# Designing a minibinder for an RsmD family RNA methyltransferase

Target sequence: MRVISGSARRTNLKTVPGESTRPTTDRIKETLFNMIQGELYDCLFLDLFSGSGAIGIEALSRGARRCYFVEQAKEAVACIRQNLDTTHLEQKAVVMDCDVLAAIGRLKGKEKPFDFIFMDPPYNKNFEFHVLDELRQMDYVDDHTVIIVEASKETSFDYLDQFGYEMIKRKEYKTNMHIFIQKK

Starting binder sequence: MERDYENMSEEELQAELRRIGMEAARRLGWTRTAEGFERGVFIDVLEDIVRNMGLEDLLAQVRRIRELLERQ

Co-folded model of the target and the binder:
Amino acid sequence: MRVISGSARRTNLKTVPGESTRPTTDRIKETLFNMIQGELYDCLFLDLFSGSGAIGIEALSRGARRCYFVEQAKEAVACIRQNLDTTHLEQKAVVMDCDVLAAIGRLKGKEKPFDFIFMDPPYNKNFEFHVLDELRQMDYVDDHTVIIVEASKETSFDYLDQFGYEMIKRKEYKTNMHIFIQKK
Amino acid sequence: MERDYENMSEEELQAELRRIGMEAARRLGWTRTAEGFERGVFIDVLEDIVRNMGLEDLLAQVRRIRELLERQ
């Protein structure tokens, strides 16, 4: 896996076991960031379920002001820290080595509203529902915040209206999709 | 012009990068990014944007400024 664009472009990133390294994964990341590139410079970015940190590091490489990385697996956290060192982006990063719901609560009162919140949770565990439910109550999520969810195409988001969200974009790939969500 | 940049201080070259970034963002309709560039420019990010988006006149200017900054 590699950084596609920005200050760290072409840097190879260490991956965690089970993380996809296929060219399709890099292409999906490229498509995502091309869709949001106009809003990334100087943004505040939250990367939930960060894995190796590939998404948050891409955001930082493309000019995000700061990225919070949330990951609880020790091997993945070590990977994030190594990749931040390799890319020289560690000064713009905050690594939260903890459970996602705990991190969401700990961020209350800590930052201006995030511009982007990204999540790629394990599929079919209903994490999307619980994370979105918690986020809707946080002071750092406002009507300009874009929440981006990577999910299987079978994942339902029929509850968004009840939570006060709306889906503003849906981008489908062969086996998964990115859903763009904003507060009403 | 090349002559204009060659006589600029480092601070003046940084101001030129901000102008170039704001112009690039303006051409692309990127309002938030224009505001961000006004506050400060990471030259590697600006170069990457103007190259990927095909803004060749601005790319040449950014590359010239990088060359001059590296002389210092």

Every structure and effect on binding here is a computed estimate, presumably reasonable but never measured.

## Variant 1

Q: What does leucine in place of Phe37, in the binder's second helix, do?

A: It is expected to reduce affinity. Neither this variant nor the starting design settles into a reliable position on the target, so contacts cannot explain why. The start remains the working design.

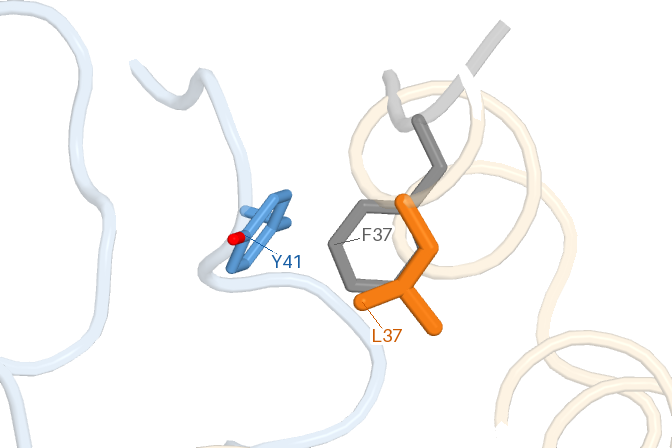
Leucine in place of Phe37 is shown with target Tyr41, with the old side chain gray, the new one orange and target residues blue. Each close-up shows one of several predicted models, with close polar atoms joined by dashes; a bond that most other predictions lack is treated as absent in the text.

## Variant 2

Q: What about tyrosine in place of binder Arg39, with alanine in place of Val41?

A: Predicted binding is weaker, and both swaps are dropped. Helix 2 loses a positive charge and the following loop loses some bulk, but the binder's placement stays too uncertain to blame either.

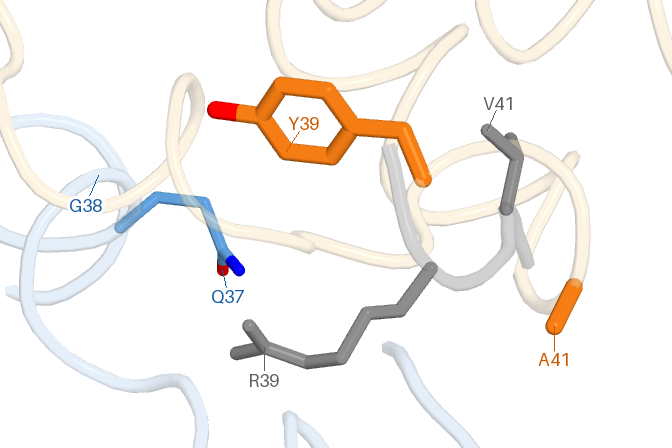
Tyrosine in place of Arg39 and alanine in place of Val41 are shown with target Gln37 and Gly38, the old binder laid onto the new pose.

## Variant 3

Q: How does leucine in place of binder Arg32 fare?

A: This is a predicted loss, so arginine stays. The swap makes a charged position in helix 2 hydrophobic, but there are still no trustworthy contacts to interpret.

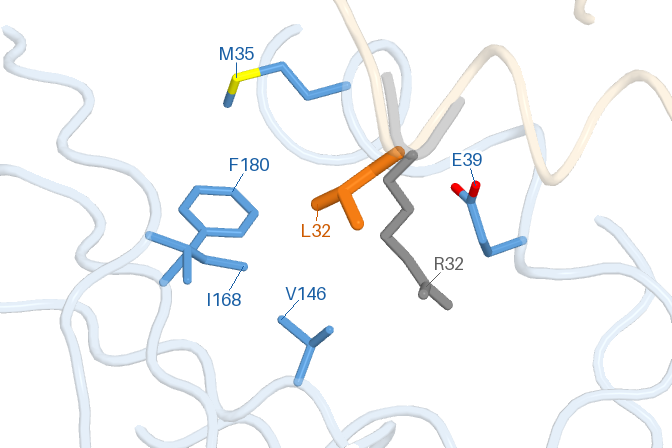
Leucine in place of Arg32 is shown with target Met35, Glu39, Val146, Ile168 and Phe180, the old binder laid onto the new pose.

## Variant 4

Q: What follows from glutamine in place of Asn52, in the binder's third helix?

A: It is expected to enhance affinity greatly. The binder now takes a well-defined position, with Gln52 hydrogen-bonding to target Ser5. Glutamine carries the same amide one carbon farther out, and that reach may allow the bond. This becomes the working design.

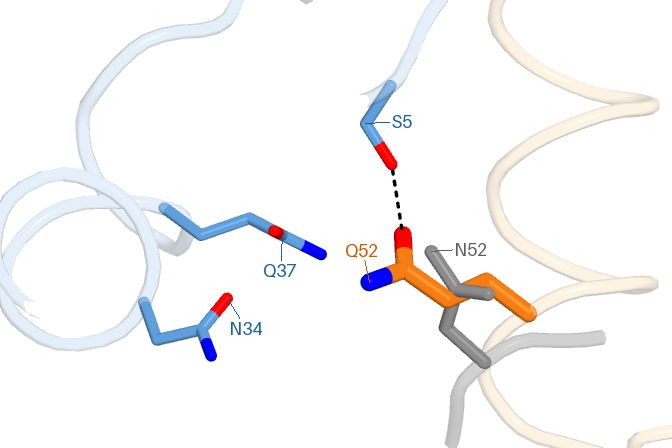
Glutamine in place of Asn52 is shown with target Ser5, Asn34 and Gln37.

## Variant 5

Q: What happens with histidine in place of binder Phe42 and lysine in place of Met53?

A: Predicted binding is stronger, and both swaps carry forward. In the loop before helix 3, Phe42 rests against target Tyr41 and Lys92, whereas histidine keeps only the position's backbone hydrogen bond to Tyr41. In helix 3, Met53 grazes target Gln37, while lysine makes no lasting contact. Contacts are only lost, so they do not account for the gain.

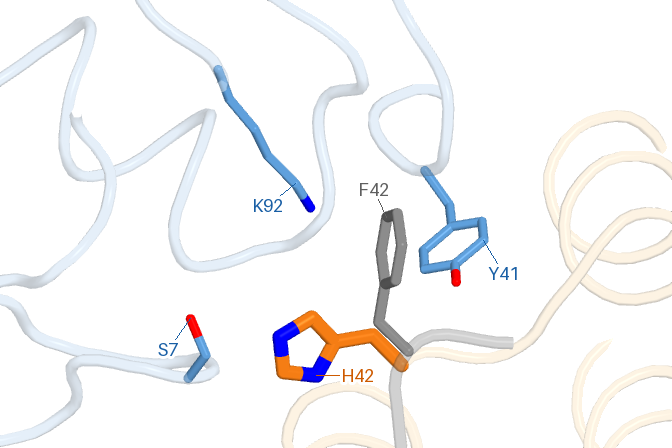
Histidine in place of Phe42 is shown with target Ser7, Tyr41 and Lys92.

## Variant 6

Q: What does asparagine in place of binder Arg32 do?

A: The result is a large predicted loss, and the swap is discarded. In the working design, Arg32 forms a salt bridge with target Asp115, hydrogen-bonds to the backbone of target Glu39 and Asp42, and lies against Glu39 and Cys43. With asparagine, the binder has no dependable placement. Like leucine earlier, it lacks the length and charge this acidic patch probably needs.

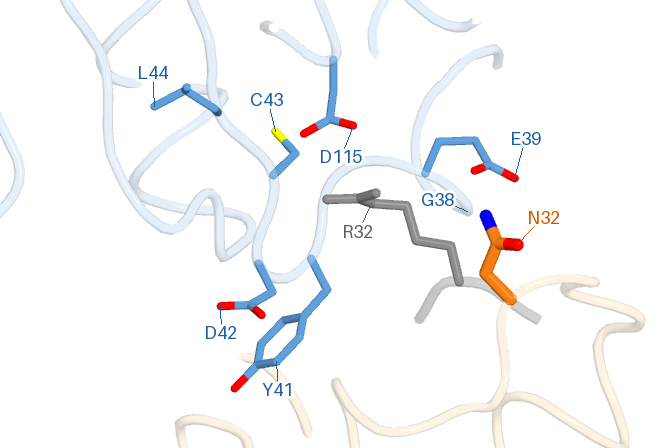
Asparagine in place of Arg32 is shown with target residues including Glu39, Asp42, Cys43 and Asp115, the variant laid onto the earlier design's pose.

## Variant 7

Q: How do arginine in place of Asp44 and asparagine in place of Arg51, both in binder helix 3, fare?

A: Predicted binding is much weaker, and neither is kept. Before the swaps, Asp44 sits against target Ser7, and Arg51 lies near the like-charged target Arg9. Afterward, the binding position is uncertain. A long, positive side chain may fit poorly at 44, though the pair cannot be separated.

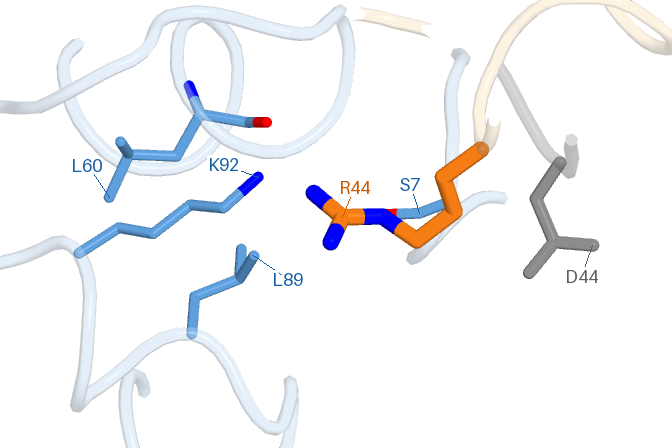
Arginine in place of Asp44 is shown with target Ser7, Leu60, Leu89 and Lys92, the variant laid onto the earlier design's pose.

## Variant 8

Q: What about asparagine in place of binder Asp48, with valine in place of Ile49?

A: These helix 3 swaps are expected to reduce affinity sharply and are dropped. Asp48 forms a salt bridge with target Arg9 and hydrogen-bonds to Ser5 and the Gly6 backbone, while Ile49 only brushes target Gln37. The variant has no reliable pose. Losing the negative charge is the likelier cause, but it is not tested alone.

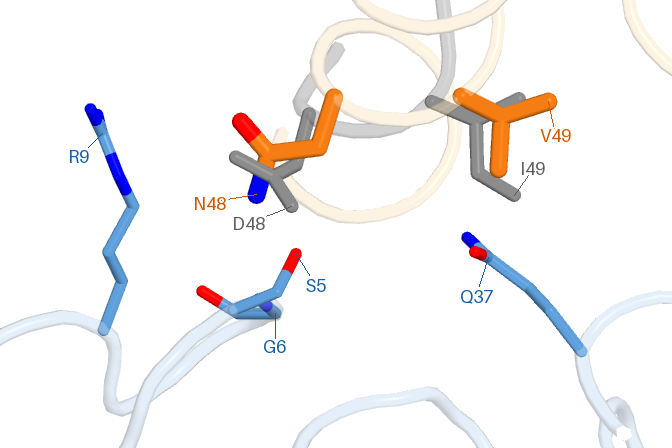
Asparagine in place of Asp48 and valine in place of Ile49 are shown with target Ser5, Gly6, Arg9 and Gln37.

## Variant 9

Q: What follows from valine in place of binder Arg39 and leucine in place of Val45?

A: A large predicted loss follows, leaving the working design unchanged. Arg39 pairs with target Asp42, and Val45, in helix 3, nestles against target Tyr41, Arg62 and Gly63. The variant's placement is unresolved. A missing salt bridge, crowding by the longer leucine, or both could be responsible.

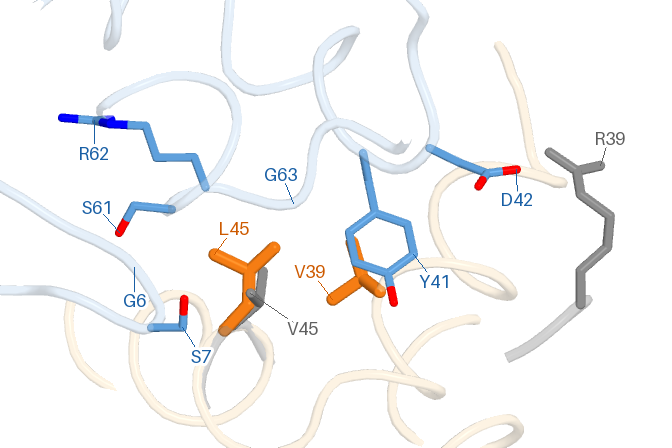
Leucine in place of Val45 and valine in place of Arg39 are shown with target residues including Tyr41, Asp42, Arg62 and Gly63, the variant laid onto the earlier design's pose.

## Variant 10

Q: What does tyrosine in place of binder Phe37 do?

A: Predicted binding is far weaker, so phenylalanine stays. Phe37 lies against target Tyr41, and with tyrosine the binder loses its defined position. Only a hydroxyl is added, suggesting a snug, nonpolar spot. The earlier loss with leucine hints that the ring matters too.

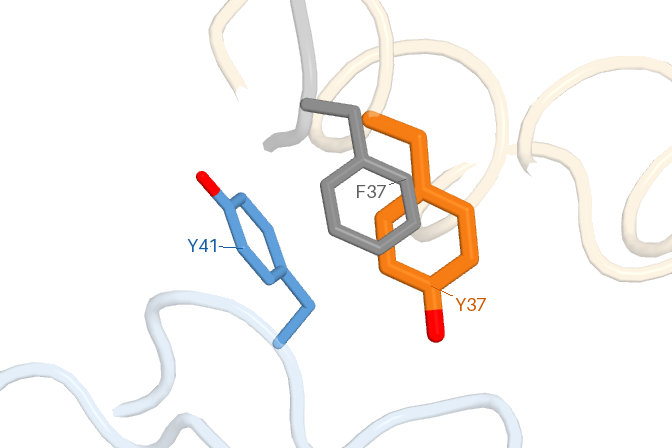
Tyrosine in place of Phe37 is shown with target Tyr41.

## Variant 11

Q: What happens with tyrosine in place of binder Arg51 and phenylalanine in place of Leu55?

A: Together they give a predicted gain and join the working design. Neither new side chain touches the target consistently, nor does the original Leu55, in the loop after helix 3. Binder Asp48 even loses its hydrogen bond to target Ser5. Removing the positive charge near target Arg9 plausibly relieves repulsion, though neither swap can take sole credit.

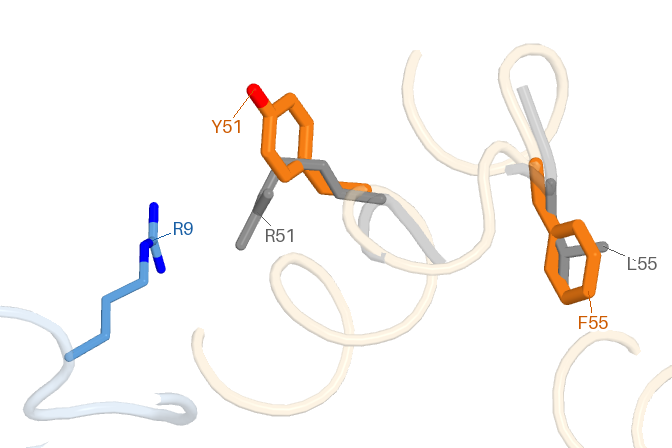
Tyrosine in place of Arg51 and phenylalanine in place of Leu55 are shown with target Arg9.

## Variant 12

Q: How does aspartate in place of binder His42 fare?

A: It is expected to enhance affinity and carries forward. Aspartate keeps the backbone hydrogen bond and the packing that histidine now has with target Tyr41, and adds a salt bridge to target Lys92. That charge pairing probably explains the gain. Binder Tyr51 also settles against target Arg9.

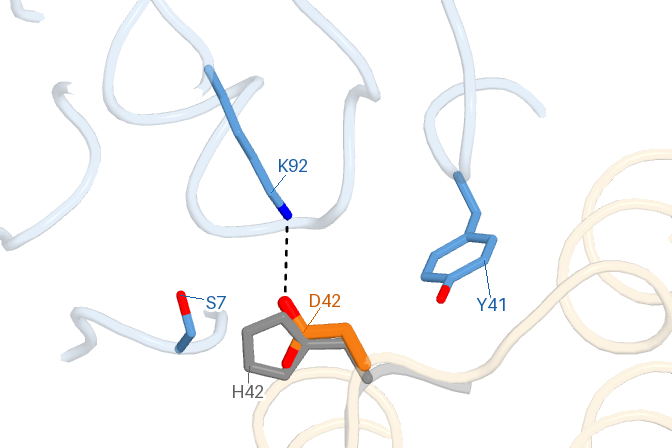
Aspartate in place of His42 is shown with target Ser7, Tyr41 and Lys92.

## Variant 13

Q: What about serine in place of Gly36, in binder helix 2?

A: This brings a predicted loss and is set aside. Glycine only skims target Tyr41 and Asp42, while serine presses against Tyr41. Meanwhile, binder Arg32 loses its hydrogen bond to the target's Glu39 backbone and its contact with Cys43. Even a small side chain may nudge the helix out of place.

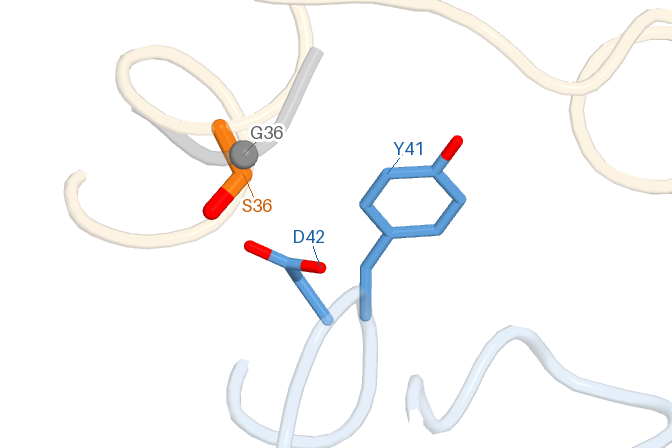
Serine in place of Gly36 is shown with target Tyr41 and Asp42.

## Variant 14

Q: What does tyrosine in place of Trp30, in the binder loop before helix 2, do?

A: Predicted binding is weaker, so tryptophan stays. Both rings rest on target Gln37 and Gly38, though binder Tyr51 loses touch with target Arg9. The local contacts offer no clear explanation, but the broader tryptophan may cover this surface better.

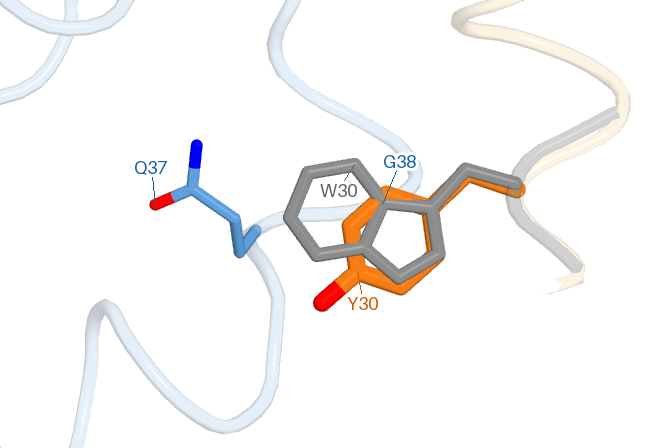
Tyrosine in place of Trp30 is shown with target Gln37 and Gly38.

## Variant 15

Q: What follows from leucine in place of both binder Phe37 and binder Asp42?

A: The pair is expected to reduce affinity substantially and is dropped. Both leucines still touch target Tyr41, and position 42 keeps its backbone hydrogen bond, but the salt bridge to target Lys92 disappears. Binder Arg32 also lets go of target Glu39's backbone and Cys43. The lost charge and the lost ring may both contribute.

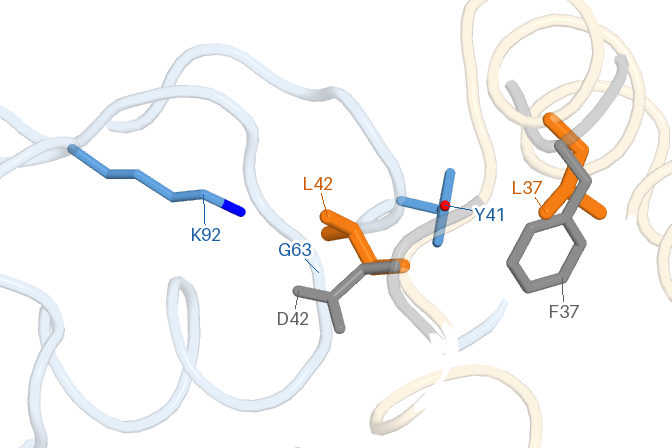
Leucines in place of Asp42 and Phe37 are shown with target Tyr41, Gly63 and Lys92.

## Variant 16

Q: How do tryptophan in place of binder Gly40 and tyrosine in place of Ile49 fare?

A: They produce a large predicted loss and are not kept. In the loop, tryptophan retains glycine's backbone hydrogen bond to target Tyr41, packs against target Tyr41, Asp42 and Arg65, and hydrogen-bonds to that aspartate. Tyr49 leans more firmly on target Gln37 than isoleucine does and hydrogen-bonds to the target's Arg62 backbone. These added contacts do not explain the loss, but the bulk may strain the binder, perhaps where the loop needs glycine's flexibility.

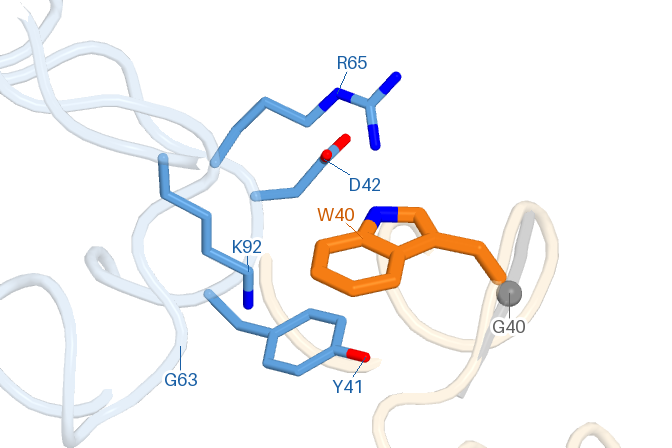
Tryptophan in place of Gly40 is shown with target Tyr41, Asp42, Gly63, Arg65 and Lys92.

## The final design

Variant 12 is best overall, with far stronger predicted binding than the start and a confidently modelled interface. It carries the new binder residues Asp42, Tyr51, Gln52, Lys53 and Phe55.

Final sequence: MERDYENMSEEELQAELRRIGMEAARRLGWTRTAEGFERGVDIDVLEDIVYQKGFEDLLAQVRRIRELLERQ

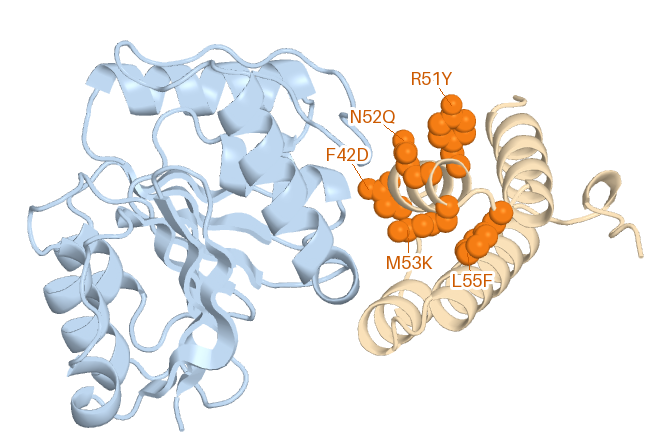
The whole final complex shows the target in pale blue, the binder in pale orange and the side chains that differ from the start as orange spheres.

## What this target wants

The predictions favor a close fit around target Tyr41. Binder Thr33, Phe37 and Val45 pack against it, and the backbone at binder positions 40 and 42 hydrogen-bonds to it. Nearby, they prefer glycine at binder position 36 and tryptophan at 30, over target Gln37 and Gly38.

They also favor matched charges. Binder Arg32 and Arg39 meet target Asp115 and Asp42, respectively, while binder Asp42 and Asp48 meet target Lys92 and Arg9. Binder Asp44 rests on target Ser7, and uncharged Tyr51 on target Arg9. Glutamine is preferred to asparagine at binder position 52, although its bond to target Ser5 is not among the final contacts.

The predictions argue against replacing binder Arg32 with a shorter, neutral residue, or Phe37 with leucine or tyrosine. Less certainly, because those swaps come in pairs, they discourage neutralizing the other salt bridges, placing arginine at binder position 44 or 51, and adding bulk at 40, 45 or 49, even when it creates new contacts.